# A minibinder against a DUF507 domain-containing protein

The target was a DUF507 domain-containing protein from unclassified Nitrospirota.

Target sequence: MLSEDEIRSLSKEMRRVLSDVRGLEFLRPVEEIEEKISSVLSQNMQEEIKLNAECDKIMDQYAGQIERGDADPHKLFSMIKRKLAREKGVVL

Starting binder sequence: MSESTKEDLEEFVSLIKLPAAAIPEAAKRLRKLHQKNDSPRDGTWLFILLRLIIKEAAKKNGDEGKEAKELLRELKKILDERKKKKDDD

Co-folded model of the target and the binder:
Amino acid sequence: MLSEDEIRSLSKEMRRVLSDVRGLEFLRPVEEIEEKISSVLSQNMQEEIKLNAECDKIMDQYAGQIERGDADPHKLFSMIKRKLAREKGVVL
Amino acid sequence: MSESTKEDLEEFVSLIKLPAAAIPEAAKRLRKLHQKNDSPRDGTWLFILLRLIIKEAAKKNGDEGKEAKELLRELKKILDERKKKKDDD
Repeated sequence: MLSEDEIRSLSKEMRRVLSDVRGLEFLRPVEEIEEKISSVLSQNMQEEIKLNAECDKIMDQYAGQIERGDADPHKLFSMIKRKLAREKGVVL
Repeated sequence: MSESTKEDLEEFVSLIKLPAAAIPEAAKRLRKLHQKNDSPRDGTWLFILLRLIIKEAAKKNGDEGKEAKELLRELKKILDERKKKKDDD
């Protein structure tokens, strides 16, 4: 999961990379461009947090299988999370 | 993708002017940034932003829009194959 510092750093790098593309123009100040990129990344991070909470609820349904050793909790969580992310359009 | 995230991405694309001729270079530079970063999440975000940029360019009619649609299909293939490899890990 991306931290606030990672989001800020990545937003600056993405804006810098795009500013070097010949023919691509920023129609707004660079600070506004960076802020918007940060907003997009932050929004998807919030969606991932909600996704993790939903995965935790689903894992409760498998508690008995996990206790019996019928299911690997790490592998099961990963599989559920990938399936939900695909259904909801969340980027992991 | 949530409706809120989709609106934010579309708003971002409205802040730039990206002719179809610039799309290959934009894709190349974002891909290099992805390779420089060691986190799969950072790379996936770069591809999402690039995909949205190409999608907005593909709304244009004529040769520019046709080229953008073709690049979008190619990028989608690459992203789907990359996600499949990560899921197998």

All structures and outcomes here came from prediction, and none was measured.

## Helix 3 and the loop before helix 2

Round 1 tried Leu46Val in the binder's helix 3, which was predicted to leave the complex about as stable as before. Leucine had rested against target Met14, whereas the shorter valine only grazed Leu10 and Met14. Binder Leu49 gained contact with target Ile37, perhaps compensating. The starting design remained the incumbent.

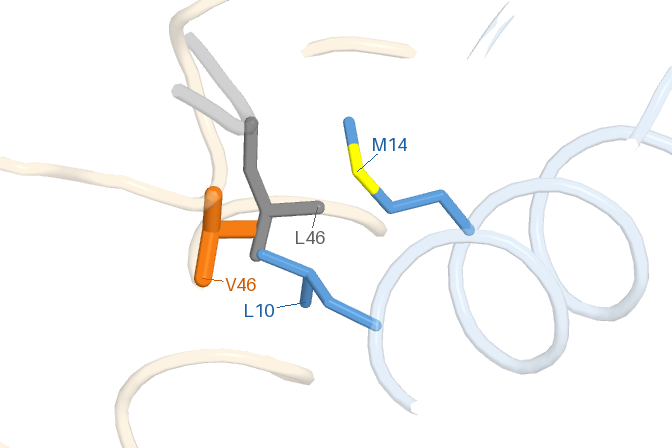
Leu46Val beside target Leu10 and Met14, with the old side chain in gray, the new one in orange and target residues in blue. The close-ups each come from a single predicted structure, whose polar contacts are dashed; the text follows the consensus of the predictions, so the two can differ.

In round 2, Trp45Gly in the same helix made no appreciable difference to predicted stability. Tryptophan had covered target Val40, Leu41 and Asn44, while glycine merely brushed Leu10, Met14 and Leu41. Binder Leu49 again reached target Ile37, but the contacts did not explain why losing so large a side chain cost so little. The mutation was not kept.

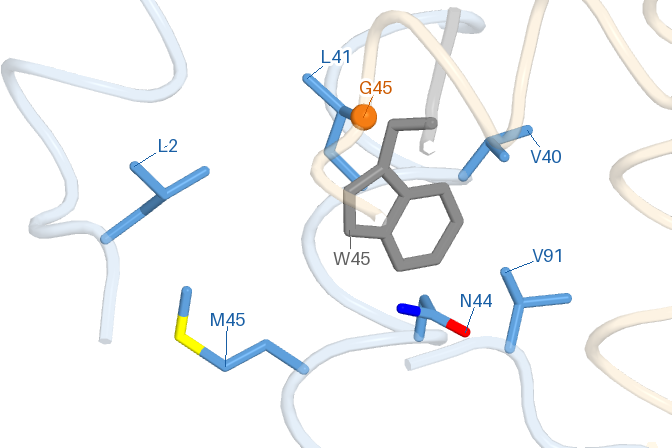
Trp45Gly with target Leu2, Val40, Leu41, Asn44, Met45 and Val91.

Round 3 placed Pro19His in the loop before helix 2 and was predicted to destabilize the complex. Proline had lain against target Gly23, and the variant could not be placed reliably on the target. Proline restricts its backbone, so replacing it may have loosened the loop. Pro19 stayed.

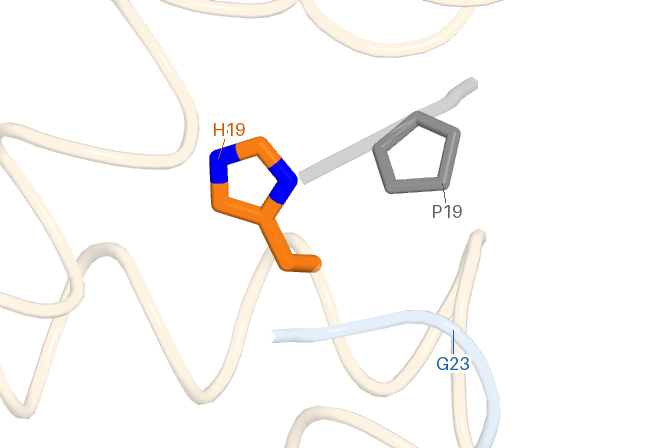
Pro19His near target Gly23, with the variant laid onto the incumbent's pose.

Round 4 paired Arg29Lys in helix 2 with Asp42Thr in helix 3, and together they were predicted to stabilize the complex. Arginine had lain along target Val17, Asp20 and Val21; lysine kept the Val21 contact and formed a salt bridge with Asp20. Threonine retained aspartate's contact with target Leu10 and added Glu13. The new charge pair may have helped, as may removing a negative charge near Glu13, but neither mutation was tested alone. Both entered the incumbent.

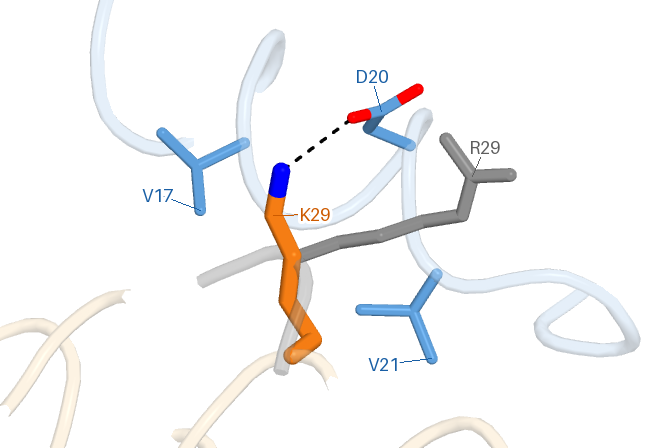
Arg29Lys with target Val17, Asp20 and Val21, with the old binder laid onto the new pose.

Lys17Tyr, the loop mutation of round 5, was predicted to destabilize the complex and was dropped. Tyrosine preserved the backbone hydrogen bond to target Glu25 but lost lysine's packing against Leu27. The binder's N-terminus also lost hydrogen bonds to target Glu47 and Lys88. A flexible, positive side chain may have suited this spot beside Glu25 better than a ring.

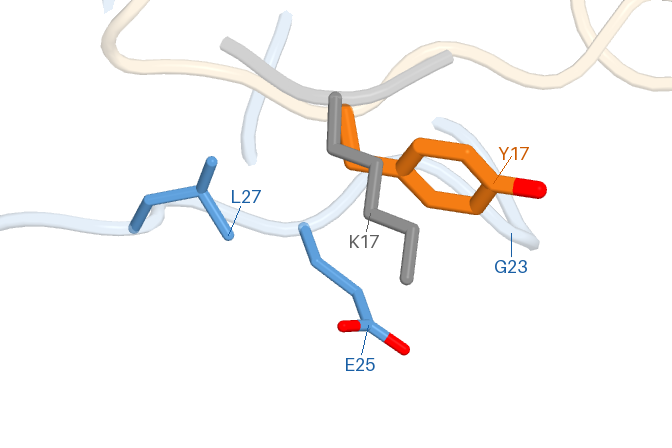
Lys17Tyr beside target Gly23, Glu25 and Leu27.

## Helices 1 and 3 against the target's helices

Round 6 combined Glu10Lys in helix 1 with Trp45Asn in helix 3, a pair predicted to destabilize the complex. Position 10 had no lasting target contact in either form. Tryptophan now spanned target Met14, Val40, Leu41, Asn44 and Val91; asparagine replaced that packing with a hydrogen bond to Asn44, and the binder shifted. Since glycine had been tolerated earlier, lost bulk alone was an incomplete explanation. Neither mutation was kept.

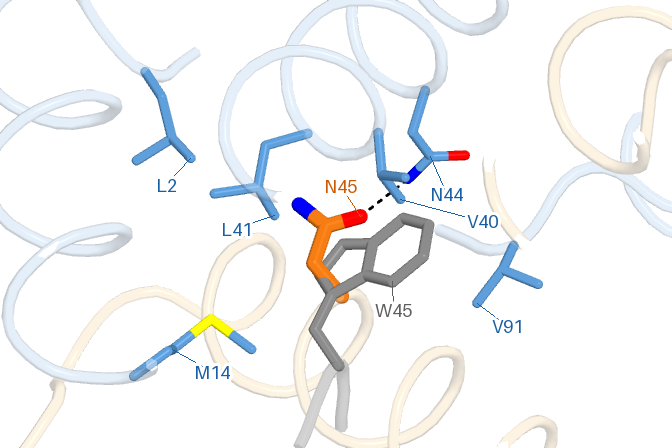
Trp45Asn among target Leu2, Met14, Val40, Leu41, Asn44 and Val91.

In round 7, Asp8Glu and Glu11Asp in helix 1, with Ile16Lys in the following loop, were predicted to destabilize the complex severely. Both original acids had formed salt bridges with target Lys36, Asp8 had hydrogen-bonded to Ser39, and Ile16 had nestled against Leu24 and Phe26. The variant had no dependable pose and was discarded. Altering the acids' reach or putting a charge against nonpolar residues could each have contributed.

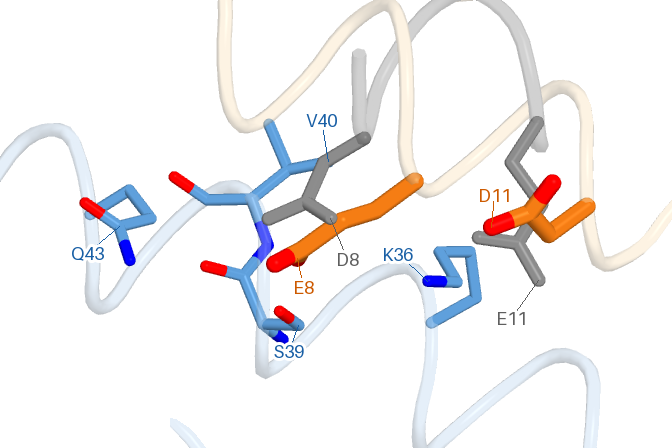
Asp8Glu and Glu11Asp near target Lys36, Ser39, Val40 and Gln43, with the variant laid onto the incumbent's pose.

Round 8 joined Ile16Val in the loop to Thr44Lys and Trp45Leu in helix 3, and the set was predicted to destabilize the complex. Valine still met target Leu24 and Phe26. Where threonine had skimmed target Val91, lysine packed against Leu92 and hydrogen-bonded to its backbone. Leucine kept target Leu41 and Asn44 and added Leu2, but gave up Met14, Val40 and Val91. The losses may have outweighed the gains, though no single mutation could be blamed. The incumbent stood.

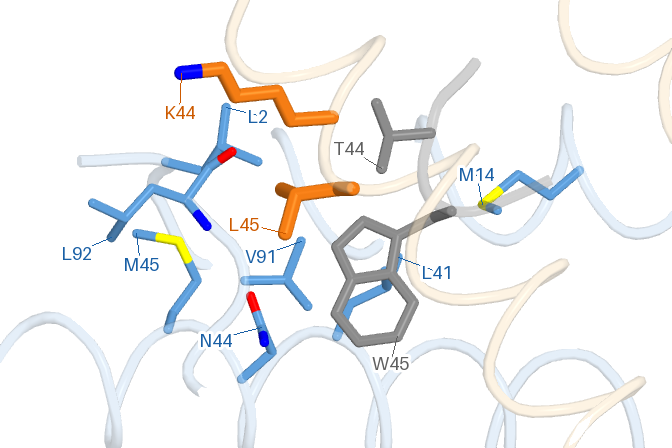
Trp45Leu and Thr44Lys with target Leu2, Met14, Leu41, Asn44, Met45, Val91 and Leu92.

Leu9Phe and Phe12Glu, both in helix 1, made up round 9 and were predicted to destabilize the complex greatly. Leu9 had touched target Val40, and Phe12 had sat among Leu18, Lys36 and Ile37. No reliable arrangement emerged, and the pair was rejected. Burying a carboxylate in the ring's largely nonpolar site was a plausible cause, although crowding at position 9 could not be excluded.

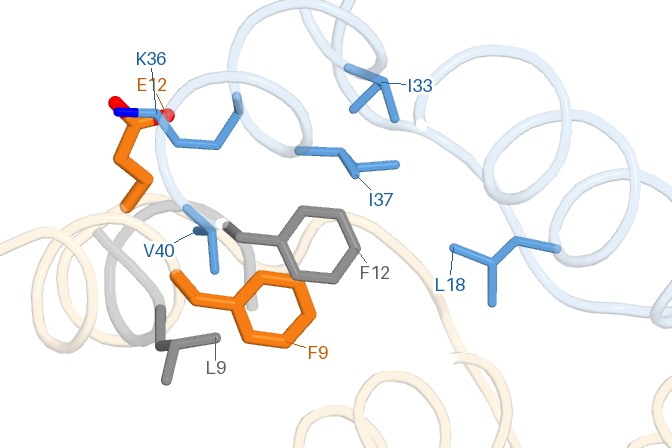
Phe12Glu and Leu9Phe near target Leu18, Ile33, Lys36, Ile37 and Val40, with the variant laid onto the incumbent's pose.

Round 10 brought Glu11Phe and Leu15Ile in helix 1 and Leu50Asn in helix 3, which were predicted to destabilize the complex sharply. Glu11 had paired with target Lys36, and Leu50 had contacted target Leu18. Leu15 had packed against target Arg28, Ile33 and Lys36 while sharing a backbone hydrogen bond with Leu27. The variant's placement was uncertain. A lost salt bridge, a branch close to the helical backbone and a polar group at a greasy contact were all possible causes. None of the mutations was retained.

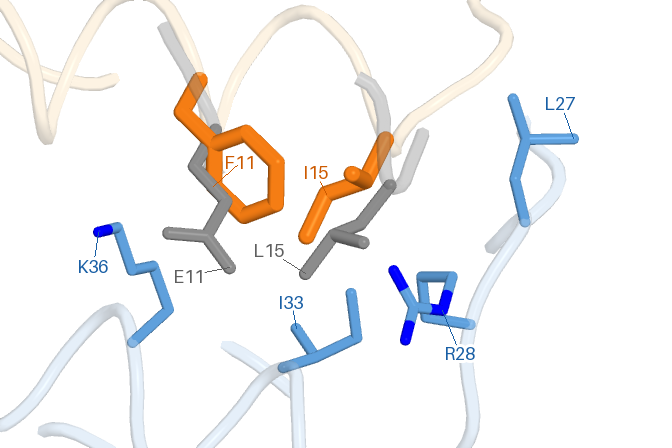
Leu15Ile and Glu11Phe with target Leu27, Arg28, Ile33 and Lys36.

Round 11 tested Trp45Met alone, and it was predicted to destabilize the complex. Of the broad target patch under tryptophan, methionine held only Leu41, and binder Phe12 and Leu46 lost contact with target Leu18 and Val17, respectively. Reduced coverage may have mattered in this incumbent, but it did not explain why the starting design had tolerated glycine. Trp45 stayed.

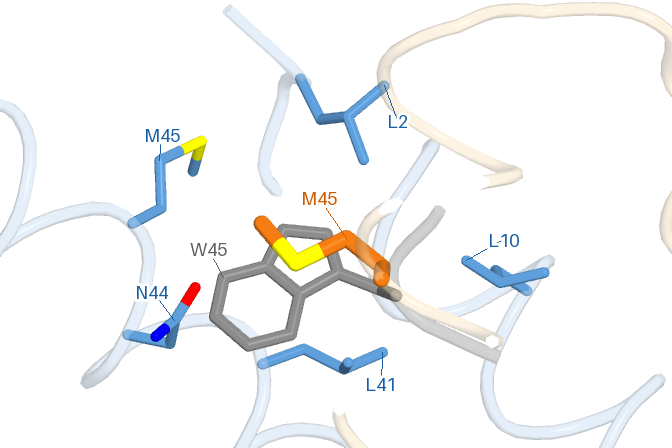
Trp45Met near target Leu2, Leu10, Leu41, Asn44 and Met45, with the old binder laid onto the new pose.

In round 12, Thr5Ser near the start of helix 1 was predicted to stabilize the complex and joined the incumbent. Threonine had hydrogen-bonded to target Glu47, while serine, which keeps the hydroxyl but lacks the methyl group, only brushed Gln43. Binder Thr44 took over from Ile48 in packing against target Val91. These contacts offered no clear reason for the improvement.

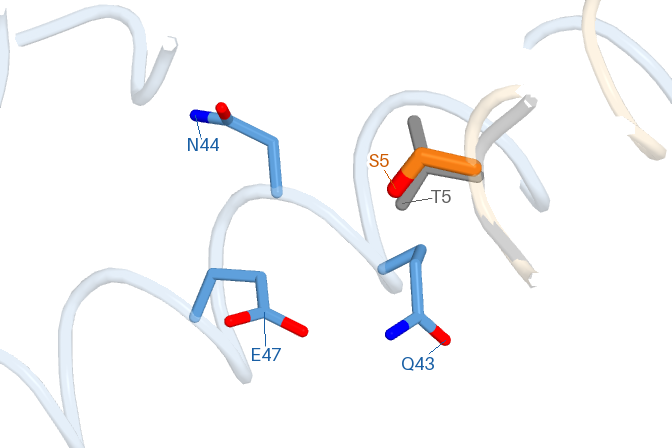
Thr5Ser beside target Gln43, Asn44 and Glu47.

## The target's loops, termini and helical face

Round 13 combined Lys17Gly in the loop with Lys84Glu in helix 4 and was predicted to destabilize the complex drastically. Lys17 had shared a backbone hydrogen bond with target Glu25 and leaned on Leu27, whereas Lys84 had no persistent target partner. The variant lacked a trustworthy pose and was dropped. As with tyrosine, losing lysine's packing may have hurt, and glycine could also have slackened the loop, but the two mutations' effects were not separated.

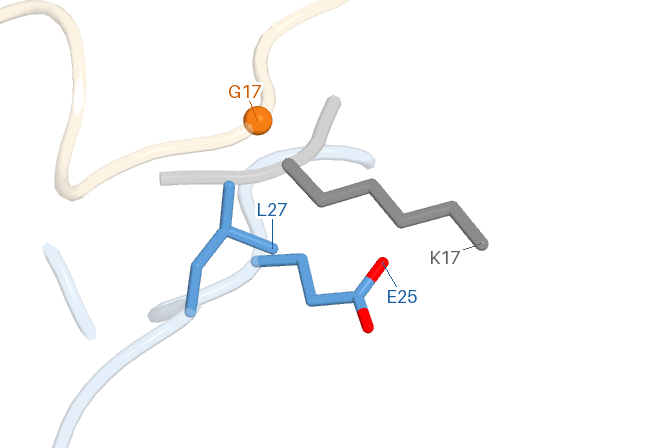
Lys17Gly beside target Glu25 and Leu27.

Arg41Tyr in helix 3, tried in round 14, was predicted to destabilize the complex. Arginine had touched both ends of the target chain, at Leu2 and Leu92, while tyrosine reached only Leu2. Binder Trp45 also lost target Val91. The long, flexible arginine may have bridged the termini better than a rigid ring, and it was retained.

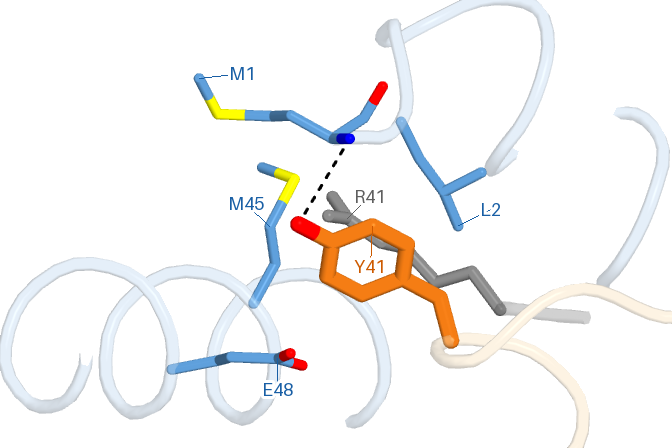
Arg41Tyr near target Met1, Leu2, Met45 and Glu48, with the old binder laid onto the new pose.

Round 15 introduced Asp8Leu in helix 1, Leu50Phe in helix 3 and Lys86Gln in helix 4, together predicted to stabilize the complex. Leu8 exchanged aspartate's polar bonds with target Lys36 and Ser39 for packing against Ser39, Val40 and Gln43. Phe50 kept target Leu18 and extended to Val17 and Val21. Gln86 made a backbone hydrogen bond to target Arg82, which lysine had only grazed. Wider nonpolar coverage plausibly outweighed the lost salt bridge, though individual contributions were unknown. All three were carried forward.

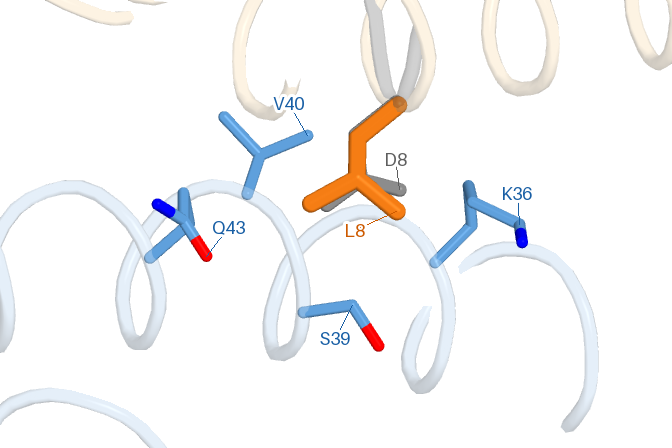
Asp8Leu with target Lys36, Ser39, Val40 and Gln43.

Round 16 applied Arg41Tyr to this new incumbent, where it was predicted to destabilize the complex severely. Tyrosine contacted target Met1 and Leu2 in place of Leu2 and Leu92. Binder Met1 moved its backbone hydrogen bond from target Lys88 to Gly89, and Phe12 lost target Leu18. This again suggested value in bridging the termini, though the contacts did not clearly explain the larger penalty. Arg41 stayed.

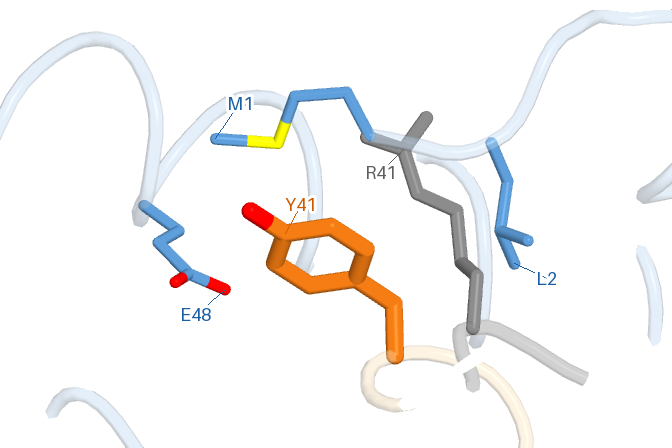
Arg41Tyr near target Met1, Leu2 and Glu48, with the old binder laid onto the new pose.

In round 17, Leu9Met in helix 1, with Arg41Tyr and Ala57Phe in helix 3, was predicted to destabilize the complex greatly. Methionine kept leucine's contact with target Val40, and position 57 made no sustained target contact before or after. Tyrosine again traded target Leu92 for Met1, and its effect alone suggested that it could account for the decline. The set was rejected.

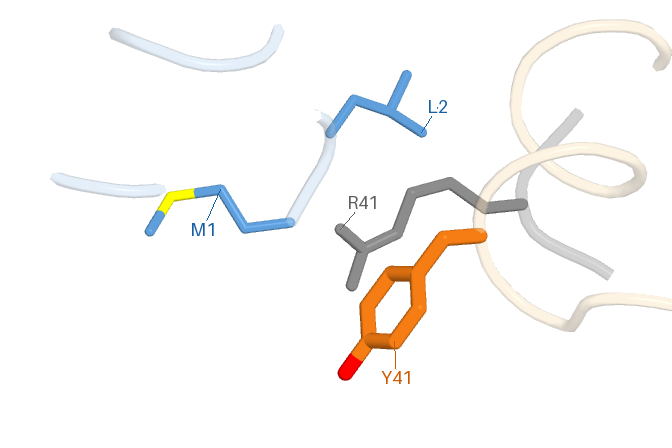
Arg41Tyr beside target Met1 and Leu2, with the old binder laid onto the new pose.

Round 18 coupled Arg41Tyr with Lys83Asn in helix 4, and the pair was predicted to destabilize the complex by a wide margin. Neither residue at position 83 engaged the target consistently. Tyrosine once more lay against target Met1 and Leu2 without Leu92, and binder Phe12 lost target Leu18. Arg41Tyr was the likelier cause, and the incumbent was unchanged.

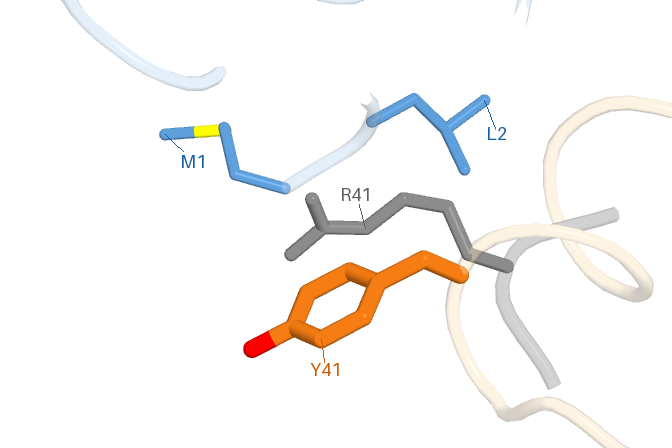
Arg41Tyr with target Met1 and Leu2, with the old binder superimposed on the new pose.

## The whole interface

The best design came from round 15 and carried Thr5Ser, Asp8Leu, Arg29Lys, Asp42Thr, Leu50Phe and Lys86Gln. It was predicted to form a far more stable complex than the starting binder, with a confidently modelled interface in which binder Ser5 did hydrogen-bond to target Glu47.

Final binder sequence: MSESSKELLEEFVSLIKLPAAAIPEAAKKLRKLHQKNDSPRTGTWLFILFRLIIKEAAKKNGDEGKEAKELLRELKKILDERKKKQDDD

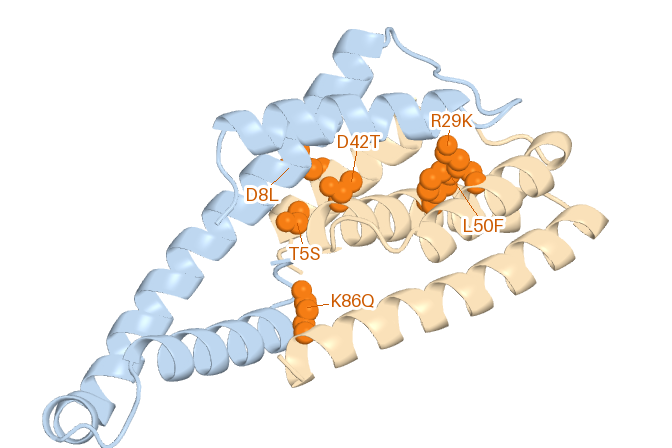
The final complex, with the target in pale blue, the binder in pale orange and side chains that differ from the start as orange spheres.

The predictions favored broad nonpolar coverage of the target's helices. Binder Leu8 and Leu9 covered target Val40, Phe12 met Leu18 and Ile37, Leu15 met Ile33, and Phe50 spanned Val17, Leu18 and Val21. Tryptophan at binder position 45 was never bettered, although glycine matched it in the starting design. In the binder's loop, the favored design kept hydrophobic Ile16 against target Leu24 and Phe26, Lys17 along Glu25 and Leu27, and a rigid proline at position 19.

Around this core, the predictions favored an acid at binder position 11 facing target Lys36, a lysine at 29 facing Asp20 together with a neutral threonine at 42, serine at 5, and arginine at 41 between the target's termini. They argued most consistently against tyrosine at 41, and also against tyrosine at 17, histidine at 19 and methionine at 45. Charged or polar replacements at 12, 16 and 50, and glycine at 17, also looked best avoided, although that evidence came only from combined mutations.